# Designing a minibinder for a DUF2846 domain-containing protein

The target is a DUF2846 domain-containing protein from Cytophagales.

Target sequence: MKNKPIRKLFLIVIIFSLFSCERRKSLYIYISNESYDQKEVPINVFIDDSLYIEDTIHFSIVSNNFDSYVFKIDNGDHEVKVVTDNLIEIKEIDFPKENYLTILYRYKLLGQEGREFYKNLYGKDHGYDTVLNPKQILIGIEENQDHVMY

Starting binder: MIDEERFRALGLDYDEFRRFYERNRDSRPVFVDEDGRQLKELTPEEREMQEFLIAMDFVEYVEQRGQ

Backbone model:
């Protein structure tokens, strides 16, 4: 019979460790390049100044074509920083309440072909601004989503 | 709104475009608020631009399938 209390304490620590590894919510990040005029965009995502995503996001015309990422992070407030080209966007999240992020990159010019196409479709000039969407990062936050965004 | 006669004059299938438009108008965010959520109500100008962007997507779709 074992009479060392250390083994009982060790088993208790292991059991608490297993319960401490209980189901944690995940942070879901979805990234889409919606830029007609920049077919590839390098995107870096930092959480609390640590790099979590470093990727090149390709433009796709397929609806709901997001690159998806899943992370385990601590509960509490976090700073999410998205960097692409010379653009920076920052959002604060309260995790795990806010556990879904969408990141959209946009850039669209109304080039000569686009102006002609618009005129052919609508029979009028657009009232030309050569920039339809300036380069921009849009960060969306959703709560308690159980399924992938589509 | 896109003029059907003008669209057909470009040699494009208008009926297929209308189906493509209906499939895509609500599922791909084109106009979003500052949080990236799709706007529920669009102005007439925003709706026309959405339609135009989907038409550009349609042309690319047709070109890819024609290869």
């Amino acid at each position: 019979m074992k009479n060392k209390p250390i083994r009982k304490l060790f088993l208790i620590v292991i059991i608490f460790s297993l319960f401490s590894c209980e189901r944690r919510k995940s942070l879901y990040i979805y990234i889409s390049n919606e830029s007609y005029d920049q077919k590839e965009v390098p995107i870096n995502v930092f959480i609390d100044d640590s790099l979590y995503i470093e990727d090149t996001i390709h433009f796709s015309i397929v609806s709901n074509n997001f690159d998806s990422y899943v992370f385990k992070i601590d509960n509490g407030d976090h700073e999410v920083k998205v960097v692409t080209d010379n653009l920076i966007e920052i959002k604060e999240i309260d995790f795990p309440k806010e556990n879904y992020l969408t990141i959209l990159y946009r850039y669209k010019l109304l080039g000569q072909e686009g102006r002609e196409f618009y005129k052919n479709l609508y029979g009028k000039d657009h009232g030309y601004d050569t920039v339809l969407n300036p380069k921009q990062i849009l960060i969306g936050i959703e709560e308690n989503q159980d399924h992938v965004m589509y | 709104m896109i003029d059907e006669e003008r669209f057909r004059a470009l040699g494009l299938d208008y009926d297929e475009f209308r189906r493509f438009y209906e499939r895509n108008r609500d599922s791909r965010p084109v106009f979003v608020d500052e949080d990236g959520r799709q706007l529920k109500e669009l102005t007439p100008e925003e709706r026309e631009m959405q339609e135009f962007l989907i038409a550009m997507d349609f042309v690319e779709y047709v070109e890819q399938r024609g290869q």

All structures and binding effects here are computational predictions, with no experimental measurements behind them.

## Helix 3 and the central loop

The starting binder is the first running best. Its loop residue Arg28 hydrogen-bonds to the backbone of target Ser60 and Ile61. Phe52, in helix 3, nestles among target Leu110, Phe117, Tyr118, Leu121 and Tyr122. If the Arg28Phe/Phe52Gly variant were made, would it lose grip?

Yes, its predicted grip loosens, and it cannot be placed reliably on the target. Glycine probably leaves that hydrophobic pocket empty and destabilizes the helix, though Arg28Phe may contribute.

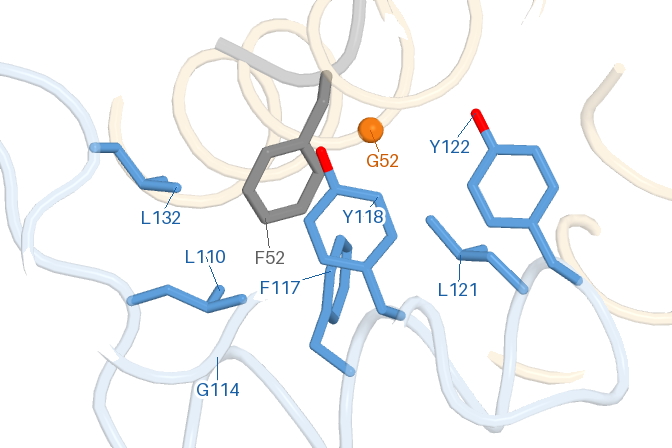
Phe52Gly beside target Phe117, Tyr118, Leu121 and Tyr122, with the old side chain gray, the new orange and target residues blue. Each close-up shows one of several predicted models, with close polar atoms joined by dashes; some don't hold up in repeat predictions, and the text doesn't count them.

Binder Asn24, in helix 2, hydrogen-bonds to target Ser63, while Asp57, in helix 3, hydrogen-bonds to and rests against target Tyr36. Is the effect of Asn24Thr/Asp57Val on affinity positive, negative or null?

Negative, in the prediction, with no dependable binding position. Threonine may be too short to reach, and valine's side chain cannot hydrogen-bond.

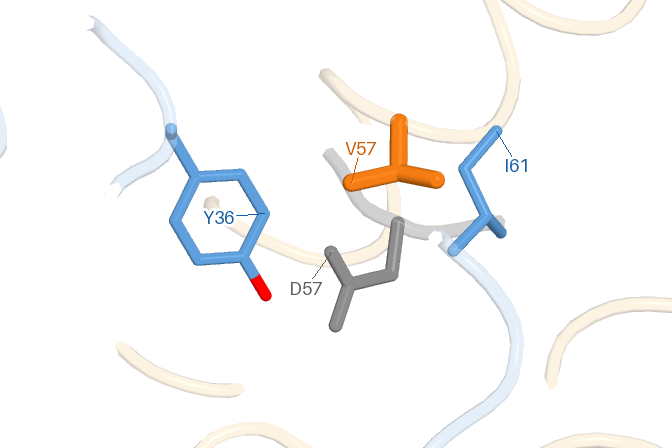
Asp57Val with target Tyr36 and Ile61.

Binder Arg28 bonds to the target's backbone, and Asp35, in the same loop, only grazes target Lys91 and Ile141. Does Arg28Phe/Asp35Asn bind more tightly than the running best?

No, predicted binding is essentially unchanged, and the starting design stays. Phe28 lies against target Tyr36, while Asn35 remains peripheral. Aromatic packing may offset the lost hydrogen bonds, which points to Phe52Gly as the main problem in the first trial.

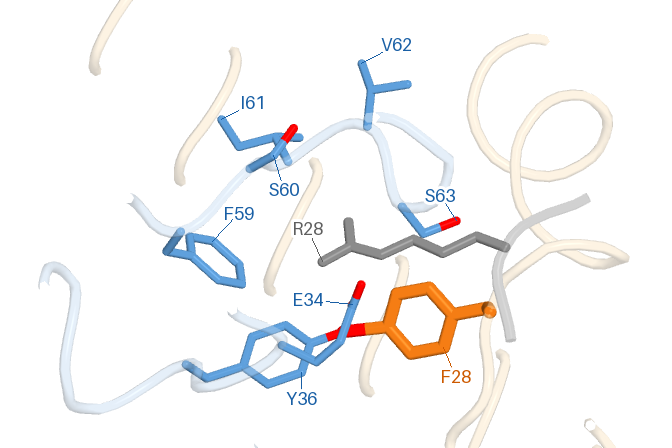
Arg28Phe near target Tyr36, Ser60 and Ile61.

In the binder's helix 3, Met49 touches target His126 and Leu132, one turn from Phe52 in its pocket. Is Met49Leu/Phe52Glu a stronger binder than the running best?

No, it is predicted to be weaker, and how it would sit is unclear. Leucine preserves hydrophobic character, so the likelier cause is glutamate's charge among nonpolar side chains.

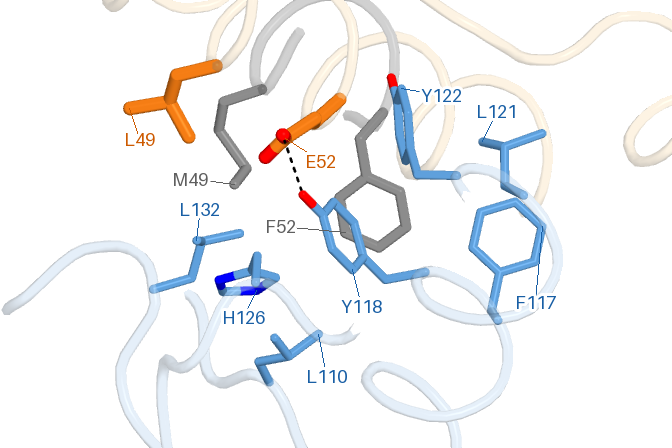
Met49Leu/Phe52Glu with target Phe117, Tyr118, His126 and Leu132.

A turn before the pocket-filling Phe52, binder Glu48 hydrogen-bonds to target Tyr118 and Tyr122 and forms a salt bridge with target Lys124. Could Glu48Lys/Phe52Lys cost the binder some grip?

Yes, the modelled grip loosens, leaving no trustworthy arrangement. Lys48 would be expected to repel target Lys124, and Lys52 would bring charge into the pocket.

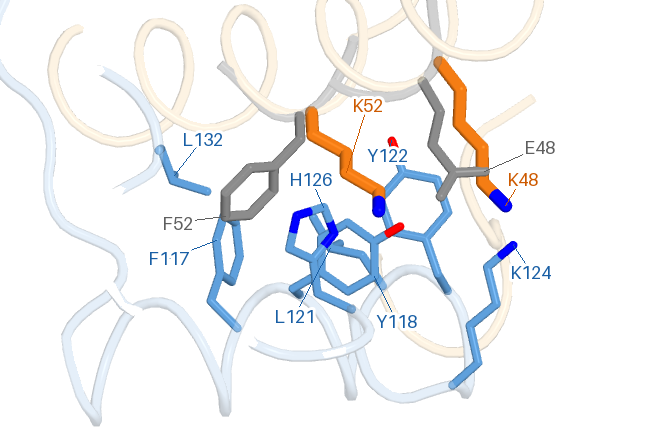
Glu48Lys/Phe52Lys laid onto the earlier design's pose, near target Tyr118, Tyr122 and Lys124.

## Loop edges and the face of helix 3

Binder Gln38, in the central loop, has no lasting target contact. Met56, in helix 3, leans on target Lys108 and Phe117. If Gln38Phe/Met56Leu were made, would it lose grip?

No, its predicted grip tightens, and it becomes the running best. Phe38 covers target strand residues Thr102, Gly140 and Glu142, while Leu56 keeps Phe117 but leaves Lys108. Glycine's lack of a side chain plausibly lets the ring lie close to the strand, although neither substitution is tested alone.

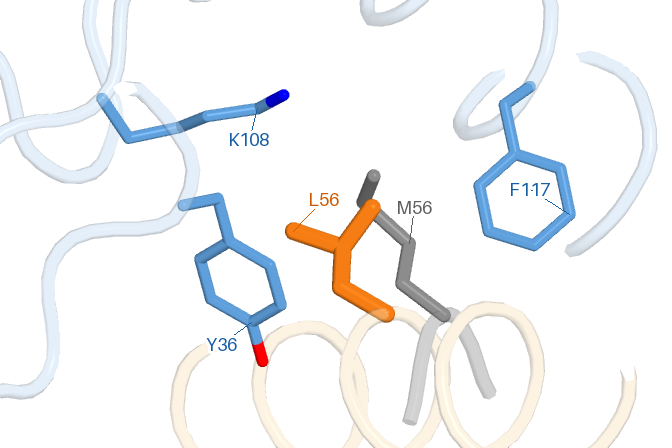
Met56Leu with target Tyr36, Lys108 and Phe117.

Ile2, near the binder's N-terminus, touches target Leu121 and Tyr122, both of which also line the pocket around binder Phe52. Is the effect of Ile2Leu/Phe52Lys on affinity positive, negative or null?

Strongly negative, as computed, and the complex is unresolved. Ile2Leu is chemically mild, so suspicion falls mainly on replacing the ring with a charge.

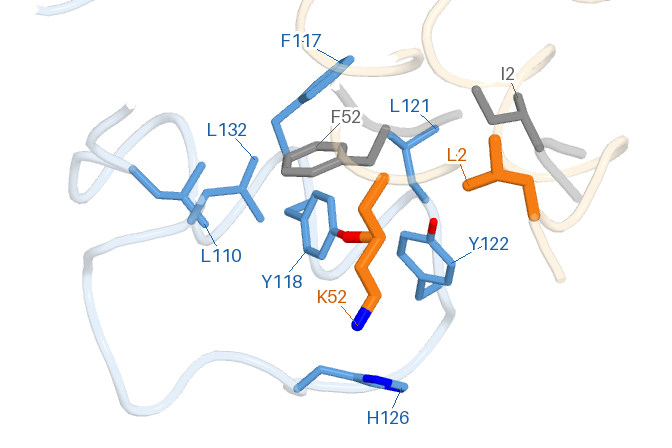
Ile2Leu/Phe52Lys among target Phe117, Tyr118, Leu121 and Tyr122.

In the running best, binder Arg28 now forms a salt bridge with target Glu34 and touches Ser63; Ile2 still meets target Leu121 and Tyr122. Does Ile2Val/Arg28Phe bind more tightly?

No, predicted binding is weaker, with no reliable placement. Phe28 was tolerated earlier, so either the smaller valine packs less well or arginine matters more with its salt bridge.

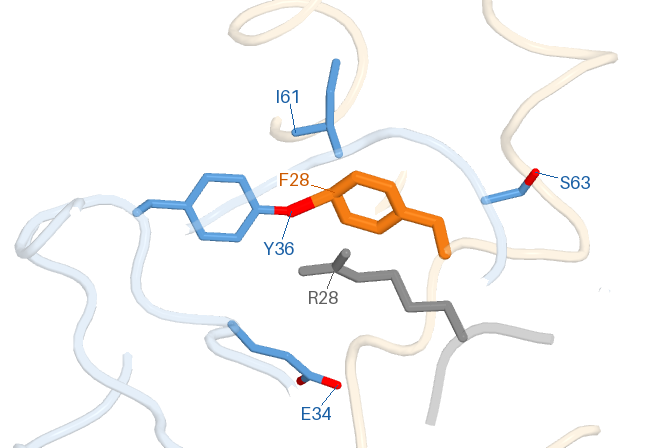
Arg28Phe near target Glu34, Tyr36, Ile61 and Ser63.

Binder Arg28 pairs with target Glu34, and Glu51, in helix 3, hydrogen-bonds to and lies against target Tyr122. Is Arg28Glu/Glu51Gln a stronger binder than the running best?

No, it is modelled as weaker, and its position is uncertain. Glu28 probably turns attraction to Glu34 into repulsion, while glutamine may accept the tyrosine's hydrogen bond less strongly.

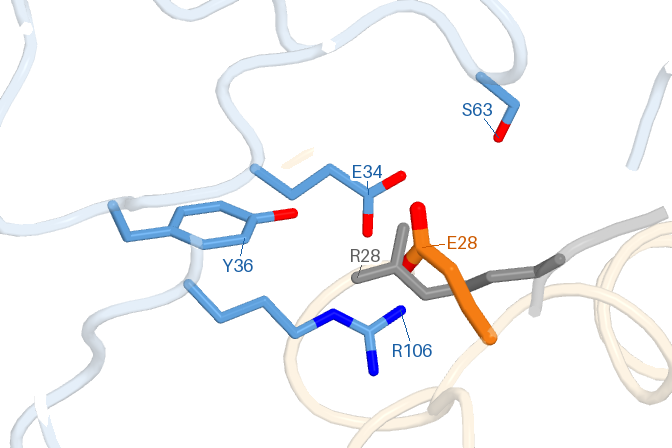
Arg28Glu with target Glu34, Tyr36, Ser63 and Arg106.

## Around the target's aromatic helix

Binder Ile2 rests on target Leu121 and Tyr122, and Glu48 engages target Tyr118, Tyr122 and Lys124. Could Ile2Val/Glu48Tyr cost the binder some grip?

Yes, the predicted grip loosens sharply, and no convincing complex emerges. Tyrosine cannot form the salt bridge and may crowd the target's rings; valine may add to the loss.

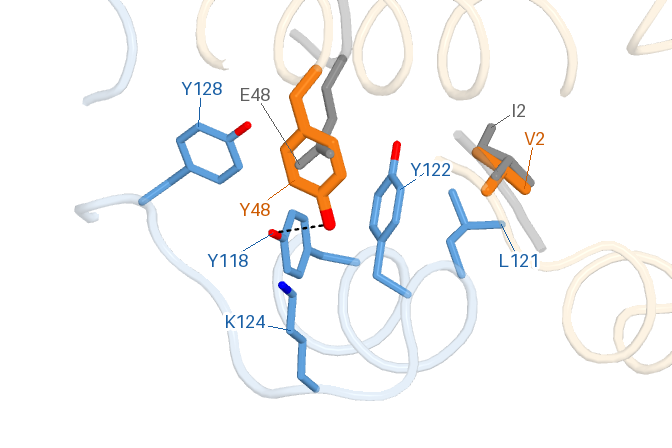
Ile2Val/Glu48Tyr beside target Tyr118, Leu121, Tyr122 and Lys124.

Binder Gly36, in the central loop, makes a backbone hydrogen bond with the backbone of target Ile141, while Phe52 occupies the hydrophobic pocket. If Gly36Ile/Phe52Trp were made, would it lose grip?

Yes, a great deal in the prediction, with no clear binding mode. Tryptophan may overfill the pocket, or branched isoleucine may prevent a loop shape that glycine allows.

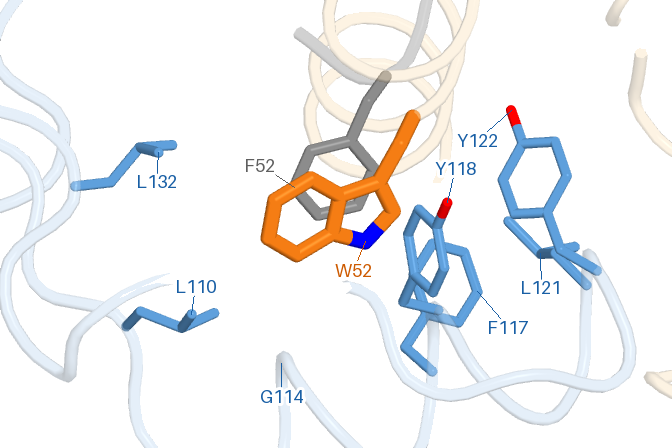
Phe52Trp among target Leu110, Phe117, Tyr118, Leu121 and Tyr122.

Binder Glu48 and Glu51 both hydrogen-bond to target Tyr122, and Glu48 also reaches target Tyr118 and Lys124. Is the effect of Glu48Ile/Glu51Phe on affinity positive, negative or null?

The computed effect is strongly negative, and the binder's location is doubtful. The pocket's rim apparently needs polar partners, which neither new side chain supplies.

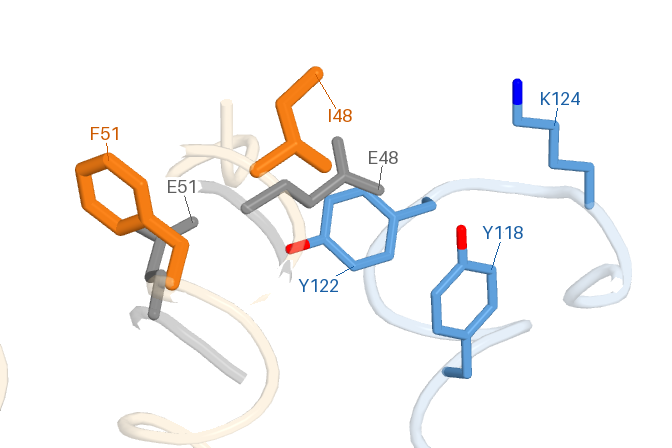
Glu48Ile/Glu51Phe with target Tyr118, Tyr122 and Lys124.

Next to Phe52 in its pocket, binder Leu53 now touches target Leu132. Does Phe52Met/Leu53Val bind more tightly than the running best?

No, binding is predicted to weaken, without a well-defined fit. Methionine is hydrophobic but lacks a flat ring to set against the target's aromatics. Valine, shorter and less suited to helices, could also be responsible.

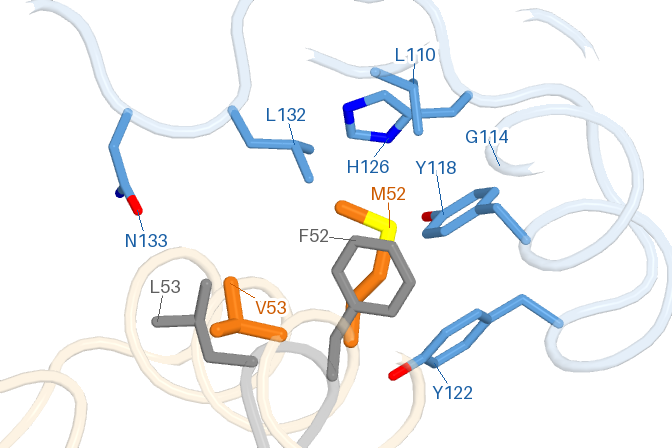
Phe52Met/Leu53Val near target Leu110, Tyr118, Tyr122 and Leu132.

Binder Phe7, in helix 1, presses on target Leu121, and Glu51 bonds to target Tyr122. Is Phe7His/Glu51Met a stronger binder than the running best?

No, it is predicted to be much weaker, and it cannot be positioned with confidence. Histidine is probably too polar a partner for leucine, and methionine is a poor hydrogen-bond acceptor.

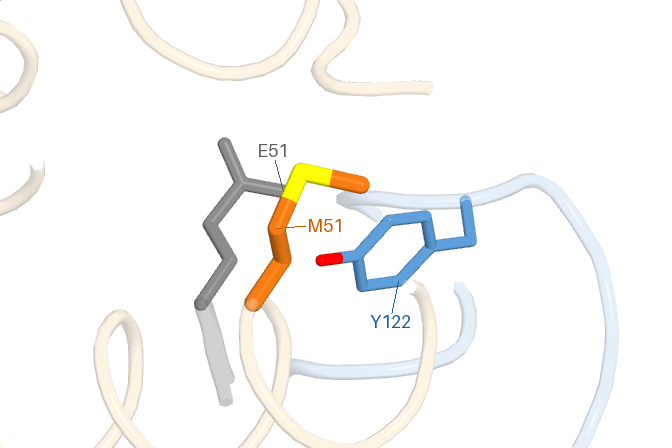
Glu51Met beside target Tyr122.

## The central loop and the flanks of the pocket

Binder Pro29, in the central loop, touches target Leu104 and makes a backbone hydrogen bond to target Arg106. Met49 no longer has a consistent target contact. Could Pro29Tyr/Met49Leu cost the binder some grip?

No, the predicted grip tightens greatly, making this the running best. Tyr29 lies against target Glu34 and hydrogen-bonds to it through the backbone, while Leu49 reaches target Leu132. Binder Leu56 gains a backbone hydrogen bond to target Tyr36, though Arg37 loses a salt bridge to target Glu143. Replacing proline frees a backbone NH, and leucine may give firmer hydrophobic packing; the gain belongs to the pair.

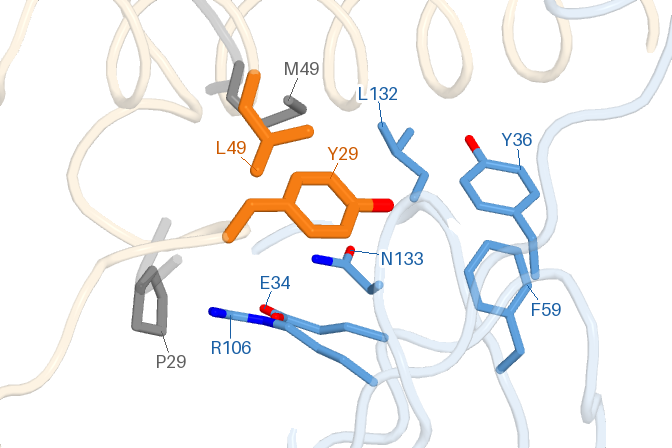
Pro29Tyr/Met49Leu, with the old binder laid onto the new pose, near target Glu34, Arg106 and Leu132.

Binder Leu10, in helix 1, contacts target Phe117, Asn120 and Leu121, and Phe38 covers target Thr102, Gly140 and Glu142. If Leu10Met/Phe38Glu were made, would it lose grip?

Yes, its modelled grip loosens greatly, and no credible placement remains. Glu38 would remove the ring and put a negative charge near target Glu142, probably a bigger disturbance than methionine replacing leucine.

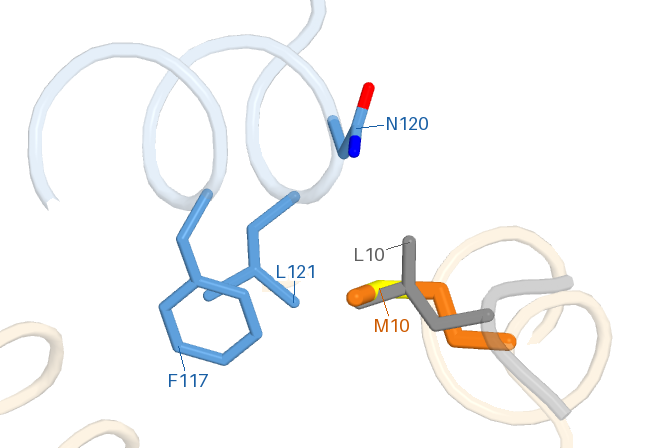
Leu10Met with target Phe117, Asn120 and Leu121.

Binder Val30, in the central loop, hydrogen-bonds through its backbone to target Arg106, and Leu53 touches target Leu132. Is the effect of Val30Tyr/Leu53Tyr on affinity positive, negative or null?

Strongly negative, by prediction, although both tyrosines keep those contacts. Binder Tyr29 trades target Glu34 for a backbone bond to Arg106, and Leu10 leaves target Leu121. The bulky rings may displace the loop, but these shifts do not fully explain so large a loss.

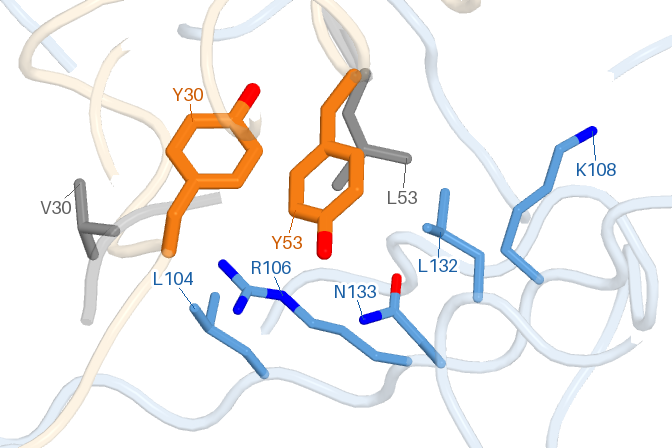
Val30Tyr/Leu53Tyr near target Leu104, Arg106, Lys108 and Leu132.

Binder Asp26, in the central loop, makes no regular target contact. Leu56 sits against target Tyr36 and Phe117, with a backbone hydrogen bond to Tyr36. Does Asp26Ser/Leu56Ile bind more tightly than the running best?

Yes, it is predicted to bind more tightly, and both substitutions are kept. Ser26 just brushes target Tyr150, and Ile56 retains both aromatic neighbors but loses the hydrogen bond. Isoleucine may fit the rings better, though the contacts offer no clear explanation.

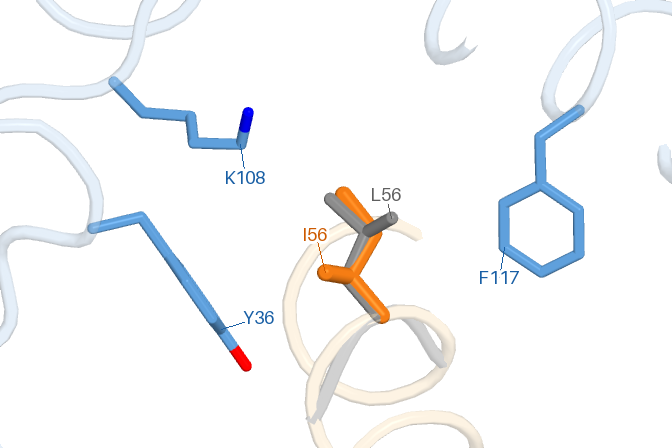
Leu56Ile with target Tyr36, Lys108 and Phe117.

## What the target wants

The best design overall carries Asp26Ser/Pro29Tyr/Gln38Phe/Met49Leu/Met56Ile. It is predicted to bind far better than the starting binder, with a confidently modelled interface.

Final binder: MIDEERFRALGLDYDEFRRFYERNRSSRYVFVDEDGRFLKELTPEERELQEFLIAIDFVEYVEQRGQ

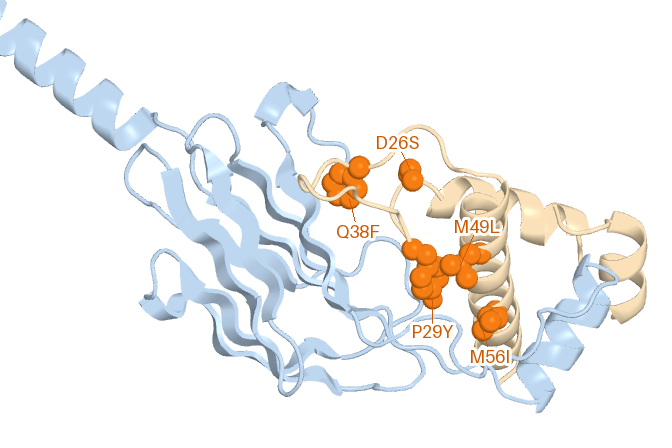
The final complex, with the target pale blue, the binder pale orange and side chains that differ from the start as orange spheres.

Because substitutions come in pairs, preferences at single positions are inferences. The predictions favor phenylalanine at binder position 52, in the pocket formed by target Leu110, Phe117, Tyr118, Leu121 and Tyr122. Every variant with a smaller, larger, flexible or charged replacement fares worse. Around it they favor hydrophobic side chains: binder Ile2, Phe7 and Leu10 along the target helix, Leu49 and Leu53 against target Leu132, and Ile56 against target Tyr36 and Phe117.

At the rim, the predictions favor polar partners: binder Glu48 and Glu51 for target Tyr118, Tyr122 and Lys124, with Asn24 for target Ser63 and Asp57 for target Tyr36. In the binder's central loop they favor Tyr29 beside target Glu34, Phe38 over target Gly140, and keeping Arg28, Val30 and Gly36.

The things to avoid, as far as the predictions go, are charge in the pocket, nonpolar replacements for the rim glutamates, acidic residues at binder positions 28 and 38, and added bulk at 30 and 53 together.